Antibody variants against a Micrococcales SPOR domain-containing protein

Our target is a SPOR domain-containing protein from Micrococcales, possibly just one domain of it. The site is a surface of strands and adjoining loops, and our binder is an antibody Fv. Every structure and binding effect here comes from computation alone, with nothing measured.

Target: MTMTTPKRSTEASLARSSIQWTIVQAGLWVGKANGEFAGMIEAHGDAGFSATTHRAKYLGSFPTVEAAKASFER

Starting antibody: VH: QVQLVQSGAEVKKPGASVKVSCKASGYTFTNYIINWMRQAPGQGLEWMGWIFPLFASTKYADKFQGRVTFTLDTSISTAYMELSRLRSDDTAVYYCARQKGLFTEFDYWGQGTLVTVSS VL: DVVMTQSPLSLPVTLGQPASISCRSSQSLNEKNPSLFLHWYLQKPGQSPQLLIYKLSNRFSGVPDRFSGSGSGTDFTLKISRVEAEDVGVYYCMQSDDAPHTFGQGTKLEIK

Co-folded model of the target and the binder:
Amino acid sequence: MTMTTPKRSTEASLARSSIQWTIVQAGLWVGKANGEFAGMIEAHGDAGFSATTHRAKYLGSFPTVEAAKASFER
Amino acid sequence: QVQLVQSGAEVKKPGASVKVSCKASGYTFTNYIINWMRQAPGQGLEWMGWIFPLFASTKYADKFQGRVTFTLDTSISTAYMELSRLRSDDTAVYYCARQKGLFTEFDYWGQGTLVTVSS
Amino acid sequence: DVVMTQSPLSLPVTLGQPASISCRSSQSLNEKNPSLFLHWYLQKPGQSPQLLIYKLSNRFSGVPDRFSGSGSGTDFTLKISRVEAEDVGVYYCMQSDDAPHTFGQGTKLEIK
């Protein structure tokens, strides 16, 4: 059996995701890009998720954490 | 529990620098932003900026850009604020405060450090 | 910069009576969820400021329920239903929607 090469989309998708998110408190995510602070996301239960940049600019509230993460357009 | 303890009062001459320490205890130091404020005698509060220990990243209010530096010693859970080229209108009580959450509410404050700048 | 304007600046109150402090921002705090960006602090005589109300209306731990916050748009209010002696001090509103974060000029509450 010859080994198949991995699909390019998996590695390209990871390369395009420049912000890595880590939970630092319950319901609070901190984003890191190129070793630097990129912003924060906070959960508000049924009210959704709020996103703020590293310059303390509010980006908005979002229904899902994925939408909040996506709001950090480069 | 959560506690921020600042260094003692300082008397400085115009043109000097001052470095105020803020030692944190009772929580994971690197997970919370530390903000710095000051309050001139008989006056209101003024935000100076913040430092995020996890990244050593900083934001300075434009008014203080170029004169203030925030630094850390994470091995002793301590943040520092250094203000240079002091002048008499820098006389104030300087506070550190922990930022709770995303929206910059300051839930625990240091006791304050009086810096007096006089000739 | 967002300017926060408090009224009144001096507030003498009789013990047991209600008190109300107004705070107005020079621009709307975030339209979708403006409650997230307004906080109130109390500075008792000789002490550091302490968090009183966060995110418009949430009482911080240990704050009595006679304190309440409300508002929307540019107009925000802190109310004390019955003033007690330990309520003496300077009250500050603060906005955290934009940097630099800014405080109102303070309202000094004292017993007359």

HC and LC mark the antibody's heavy and light chains, each numbered sequentially. We compare each mutant with the parent sequence, meaning the best design so far.

1. We begin with HC F55Y. This CDR-H2 phenylalanine lies against target Val30, Lys32, Glu36 and Phe37. With F55Y, the modelled complex seems more loosely bound. The tyrosine cannot be placed reliably, so we can only suspect that its hydroxyl is hard to accommodate. We keep phenylalanine.

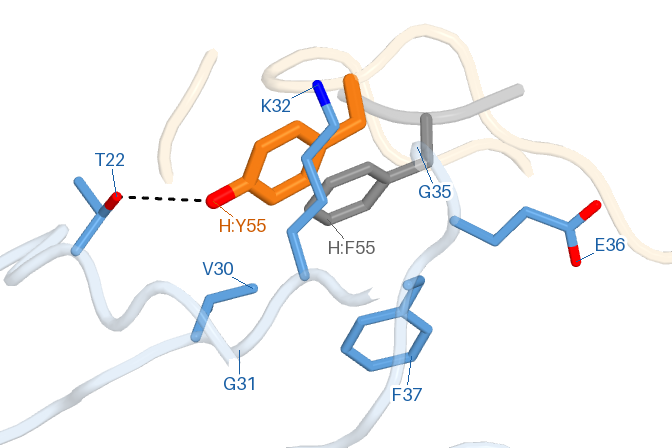
HC F55Y, old side chain gray and new orange, with target residues including Val30, Lys32, Glu36 and Phe37 in blue. The close-ups each come from a single predicted structure, whose polar contacts are dashed; only those that persist from model to model count as bonds in the text.

2. Next is LC D97Q, in CDR-L3, where the aspartate grazes target Tyr58. In the parent sequence, this mutation is predicted to favor binding. Glutamine only brushes target Ala56, and LC Asn30 loses its contact with target Tyr58, so the contacts don't explain the gain. We carry D97Q forward.

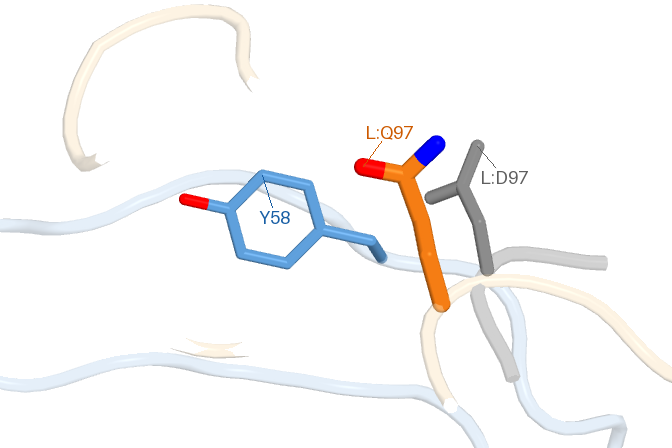
LC D97Q beside target Tyr58.

3. Now take HC I33F with HC F103T. Ile33, in CDR-H1, touches target Met40, while Phe103, in CDR-H3, covers target Ser50, Ala51, Thr52 and Tyr58. With both mutations, predicted binding appears greatly enhanced. HC Phe33 reaches target Phe37 as well as Met40, and HC Thr103 keeps only target Thr52. Added hydrophobic contact or relief of crowding could be responsible, but we cannot separate them. Both join the parent sequence.

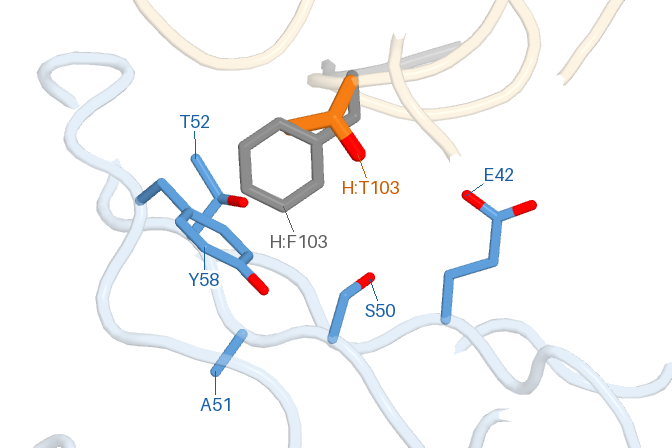
HC F103T with target Glu42, Ser50, Ala51, Thr52 and Tyr58.

4. LC A99L changes a CDR-L3 alanine that just reaches target Ala56. The prediction: a worse binder. Leucine makes fuller contact with that alanine, and HC Asn31 gains a hydrogen bond to the target Val24 backbone, but LC Gln97 comes away from target Tyr58. Perhaps the extra bulk displaces the loop. Alanine stays.

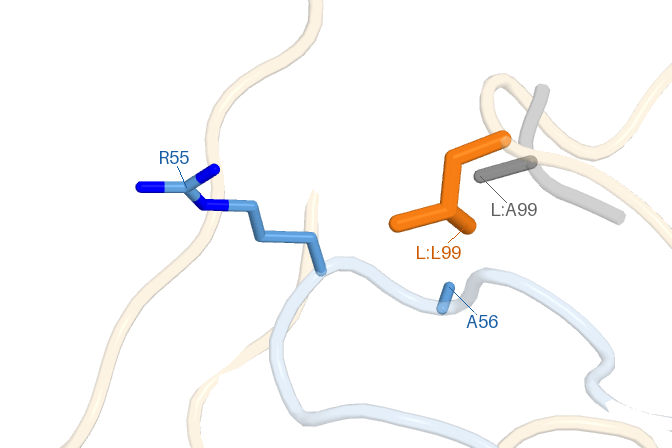
LC A99L near target Arg55 and Ala56.

5. This mutant combines HC N31A and HC K100S. Asn31 hydrogen-bonds through its backbone to target Gln25, and Lys100, in CDR-H3, rests against target Gln25 and Leu28. The pair shifts computed binding unfavorably. Alanine preserves the backbone bond, whereas serine only skims target Gln25, Leu28 and Met40. Losing lysine's reach is the likelier cause, though it isn't isolated. We take neither.

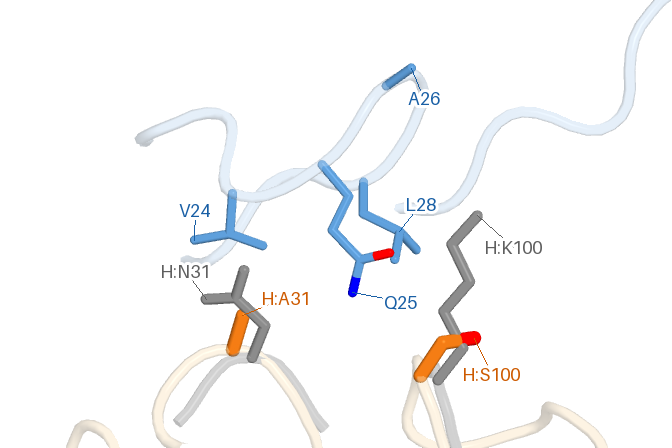
HC K100S and N31A with target Val24, Gln25, Ala26 and Leu28.

6. Consider LC N33S, in CDR-L1. The asparagine leans on target Ala47 and hydrogen-bonds to its backbone and to target Ser61. The modelled interaction keeps about the strength of the parent sequence. Serine holds no lasting target contact, so those bonds may be worth little more than bonds to water. The parent sequence stands.

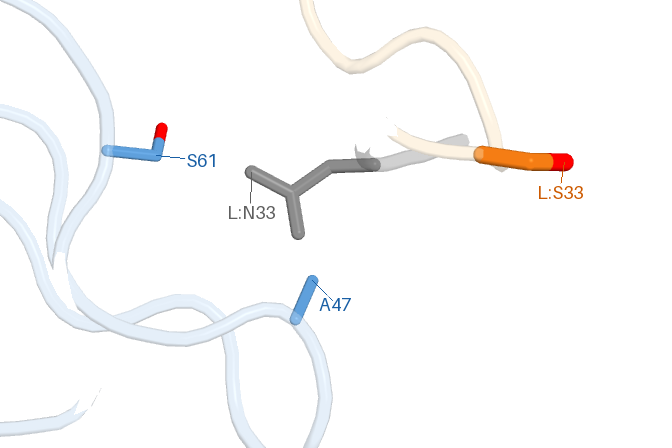
LC N33S near target Ala47 and Ser61.

7. Here LC N33S, at that same contact, comes with HC F52I. Phe52, in CDR-H2, sits against target Val30, Phe37 and Met40. With this pair, the predicted complex seems far more loosely bound. Isoleucine retains only target Phe37, which loses its contacts with HC Phe33 and Ser57. HC Trp50 picks up target Ala56, and LC Ser33 grazes target Ala47 and Ser61. Since N33S alone is neutral, F52I probably does the damage, by removing a broad ring from a hydrophobic cluster. Neither is kept.

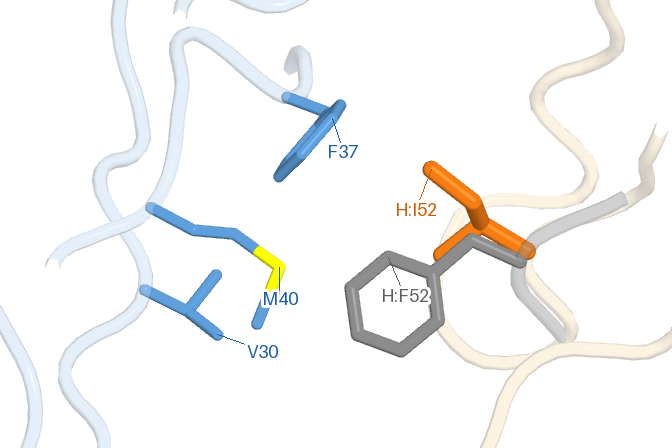
HC F52I with target Val30, Phe37 and Met40.

8. Staying in CDR-H2, we have HC L54V with HC F55V. Leu54 lightly touches target Val24 and Val30, and Phe55 spans target Val30, Lys32, Glu36 and Phe37. The pair is predicted to be unfavorable to binding. HC Val54 has no stable contact, and HC Val55 reaches only target Phe37. The valines seem too short to cover this surface, and we leave both behind.

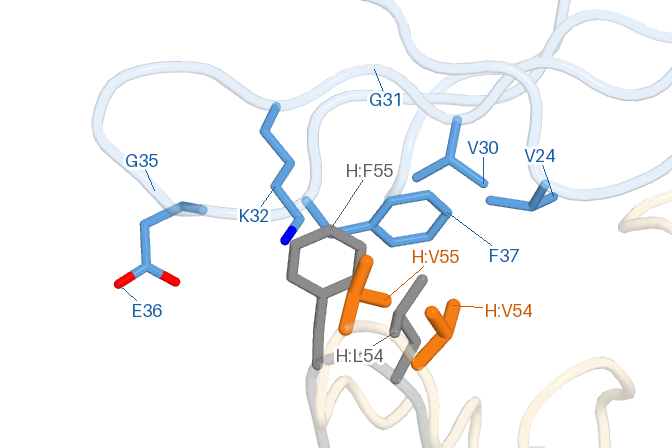
HC F55V and L54V with target Val24, Val30, Lys32, Glu36 and Phe37.

9. Next come HC K59Q and LC Q97Y. The CDR-H2 lysine brushes target Arg55, and the glutamine rests on target Tyr58. In their presence, computed binding appears essentially unaffected. HC Gln59 now lies against target Arg55 and hydrogen-bonds to its backbone, LC Tyr97 keeps target Tyr58, and HC Leu102 gains target Ala56. The added contacts bring no evident benefit, and the parent sequence stays.

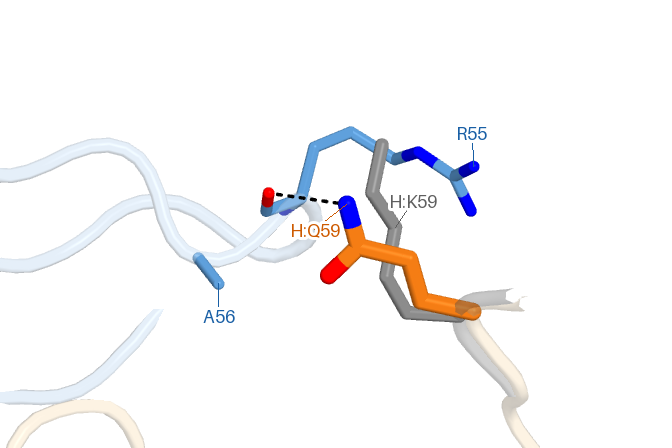
HC K59Q beside target Arg55 and Ala56.

10. Now we pair HC N31S with HC L54I. Recall that Asn31 bonds through its backbone to target Gln25, and Leu54 skims target Val24 and Val30. The computed result: a worse binder. Serine keeps the bond, and isoleucine grazes only target Val24. Such small contact changes don't explain the loss. Neither goes forward.

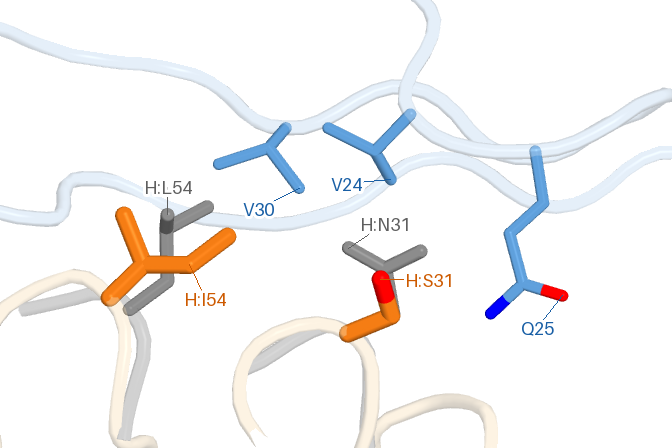
HC N31S and L54I with target Val24, Gln25 and Val30.

11. LC D98Q replaces a CDR-L3 aspartate that hydrogen-bonds to the backbone of target Tyr58. It leaves predicted binding about where it was. Glutamine only brushes target Ala56 and Tyr58, but HC Thr103 gains a hydrogen bond to target Glu42, which may compensate. We retain aspartate.

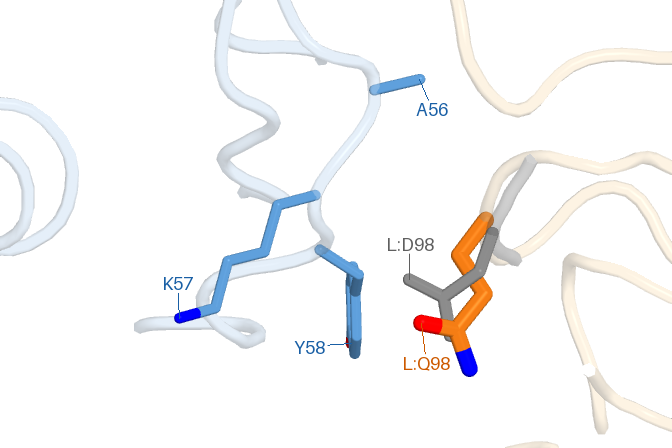
LC D98Q with target Ala56, Lys57 and Tyr58.

12. This mutant joins HC K100A, at the contact with target Gln25 and Leu28, to LC D98Q, at the bond to target Tyr58. The modelled interaction loses a great deal of strength against the parent sequence. Alanine scarcely reaches target Gln25, Leu28 and Met40, and glutamine grazes target Ala56. New hydrogen bonds from HC Leu102 and Thr103 to target Glu42 don't rescue it. As D98Q alone is neutral, we infer that lysine's long side chain matters, consistent with mutant 5. We keep neither.

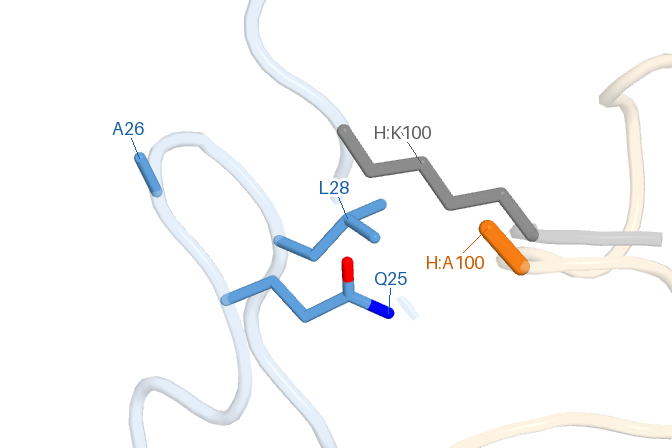
HC K100A with target Gln25, Ala26 and Leu28.

13. Take HC F33L with HC T103L. Phe33 contacts target Phe37 and Met40, and Thr103 contacts target Thr52. With both leucines, the modelled complex seems about as tightly bound. HC Leu33 keeps only target Met40, HC Leu103 spreads over target Thr52, Ala56 and Tyr58, and LC Gln97 loses that tyrosine. Gains and losses may cancel. The parent sequence is unchanged.

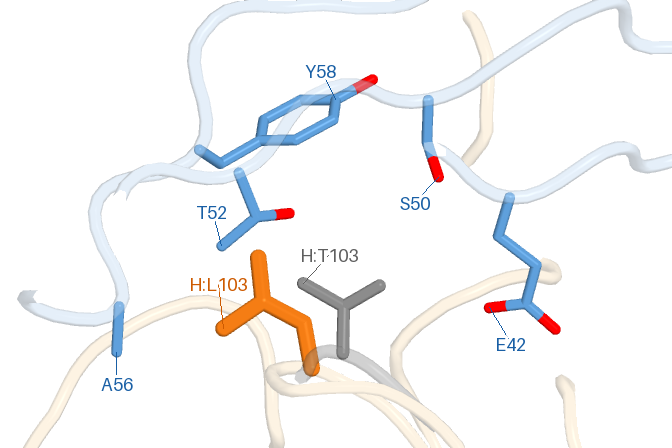
HC T103L with target Glu42, Ser50, Thr52, Ala56 and Tyr58.

14. Here HC F33L accompanies HC T104S. Phe33 again touches target Phe37 and Met40, while Thr104, in CDR-H3, just reaches target Glu42. The pair is predicted to be favorable to binding. Leucine holds target Met40, and serine hydrogen-bonds to target Glu42. Hydrogen bonds also form from HC Lys100 to the target Ala26 backbone and from LC Lys55 to target His44. Smaller side chains may let these polar groups settle into place, though neither mutation is isolated. We carry both forward.

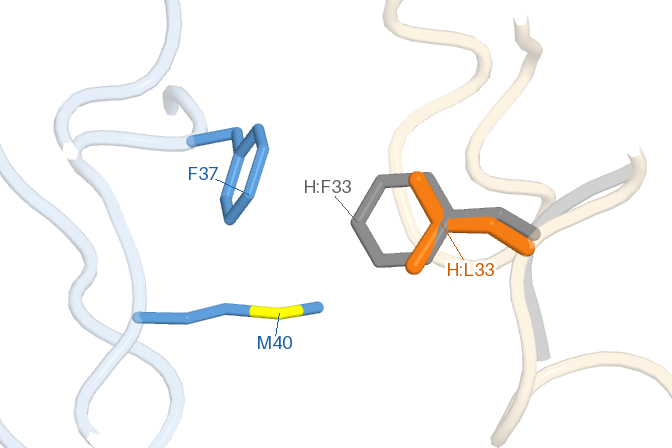
HC F33L beside target Phe37 and Met40.

15. Now consider HC S57T with HC S104T. Ser57, in CDR-H2, touches target Phe37, and Ser104 bonds to target Glu42. Together they shift predicted binding unfavorably. HC Thr57 keeps its contact, but HC Thr104 loses its hydrogen bond, and the bond from LC Lys55 to target His44 goes too. Threonine's extra methyl may misalign the hydroxyl at HC 104, although S57T could contribute. Both serines stay.

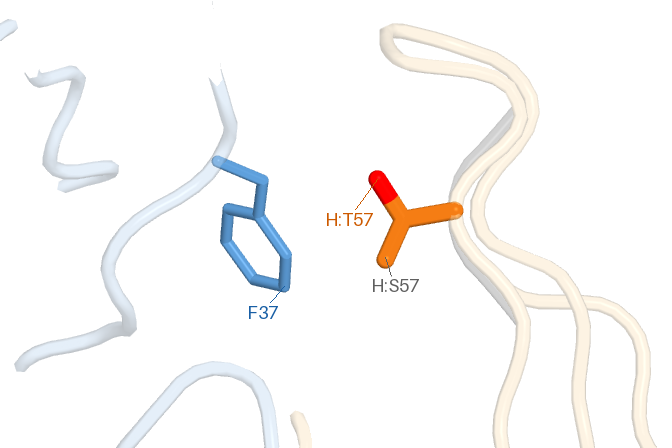
HC S57T beside target Phe37.

Our best design overall is mutant 14, carrying HC I33L, F103T and T104S and LC D97Q relative to the start. It is predicted to bind far better than the starting antibody, with a confidently modelled interface.

Final antibody: VH: QVQLVQSGAEVKKPGASVKVSCKASGYTFTNYLINWMRQAPGQGLEWMGWIFPLFASTKYADKFQGRVTFTLDTSISTAYMELSRLRSDDTAVYYCARQKGLTSEFDYWGQGTLVTVSS VL: DVVMTQSPLSLPVTLGQPASISCRSSQSLNEKNPSLFLHWYLQKPGQSPQLLIYKLSNRFSGVPDRFSGSGSGTDFTLKISRVEAEDVGVYYCMQSQDAPHTFGQGTKLEIK

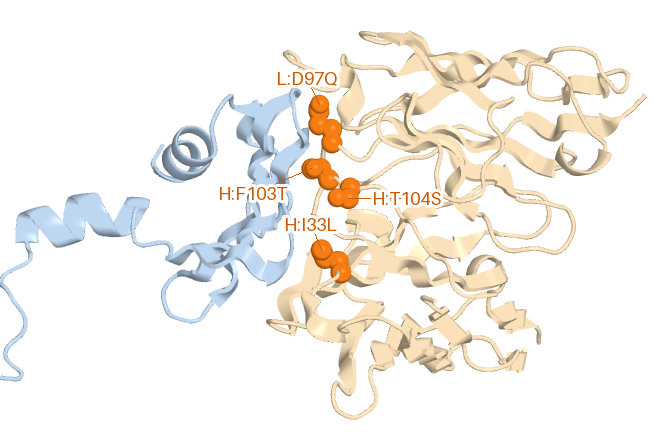
The whole final complex, target pale blue and antibody pale orange, with side chains that differ from the start as orange spheres.

So what does this target want? Over its hydrophobic patch of Val30, Phe37 and Met40, the predictions favor phenylalanine at HC 52 and 55, alongside HC Trp50 and either leucine or phenylalanine at HC 33. They favor the long lysine at HC 100, reaching target Gln25, Ala26 and Leu28. On the evidence of paired mutations, they also favor small hydroxyl side chains in CDR-H3: serine at HC 104 for target Glu42, and threonine at HC 103, where leucine seems tolerated too. In the light chain, Lys55 forms a salt bridge with target Glu42, and glutamine is preferred to aspartate at 97.

The predictions argue against shortening HC Lys100, replacing either CDR-H2 phenylalanine with a small branched residue, adding a hydroxyl at HC 55, or putting leucine at LC 99. Hydrogen bonds from LC 33, LC 98 and HC 59 come and go with little predicted effect, so an extra contact alone is a poor reason to choose a residue.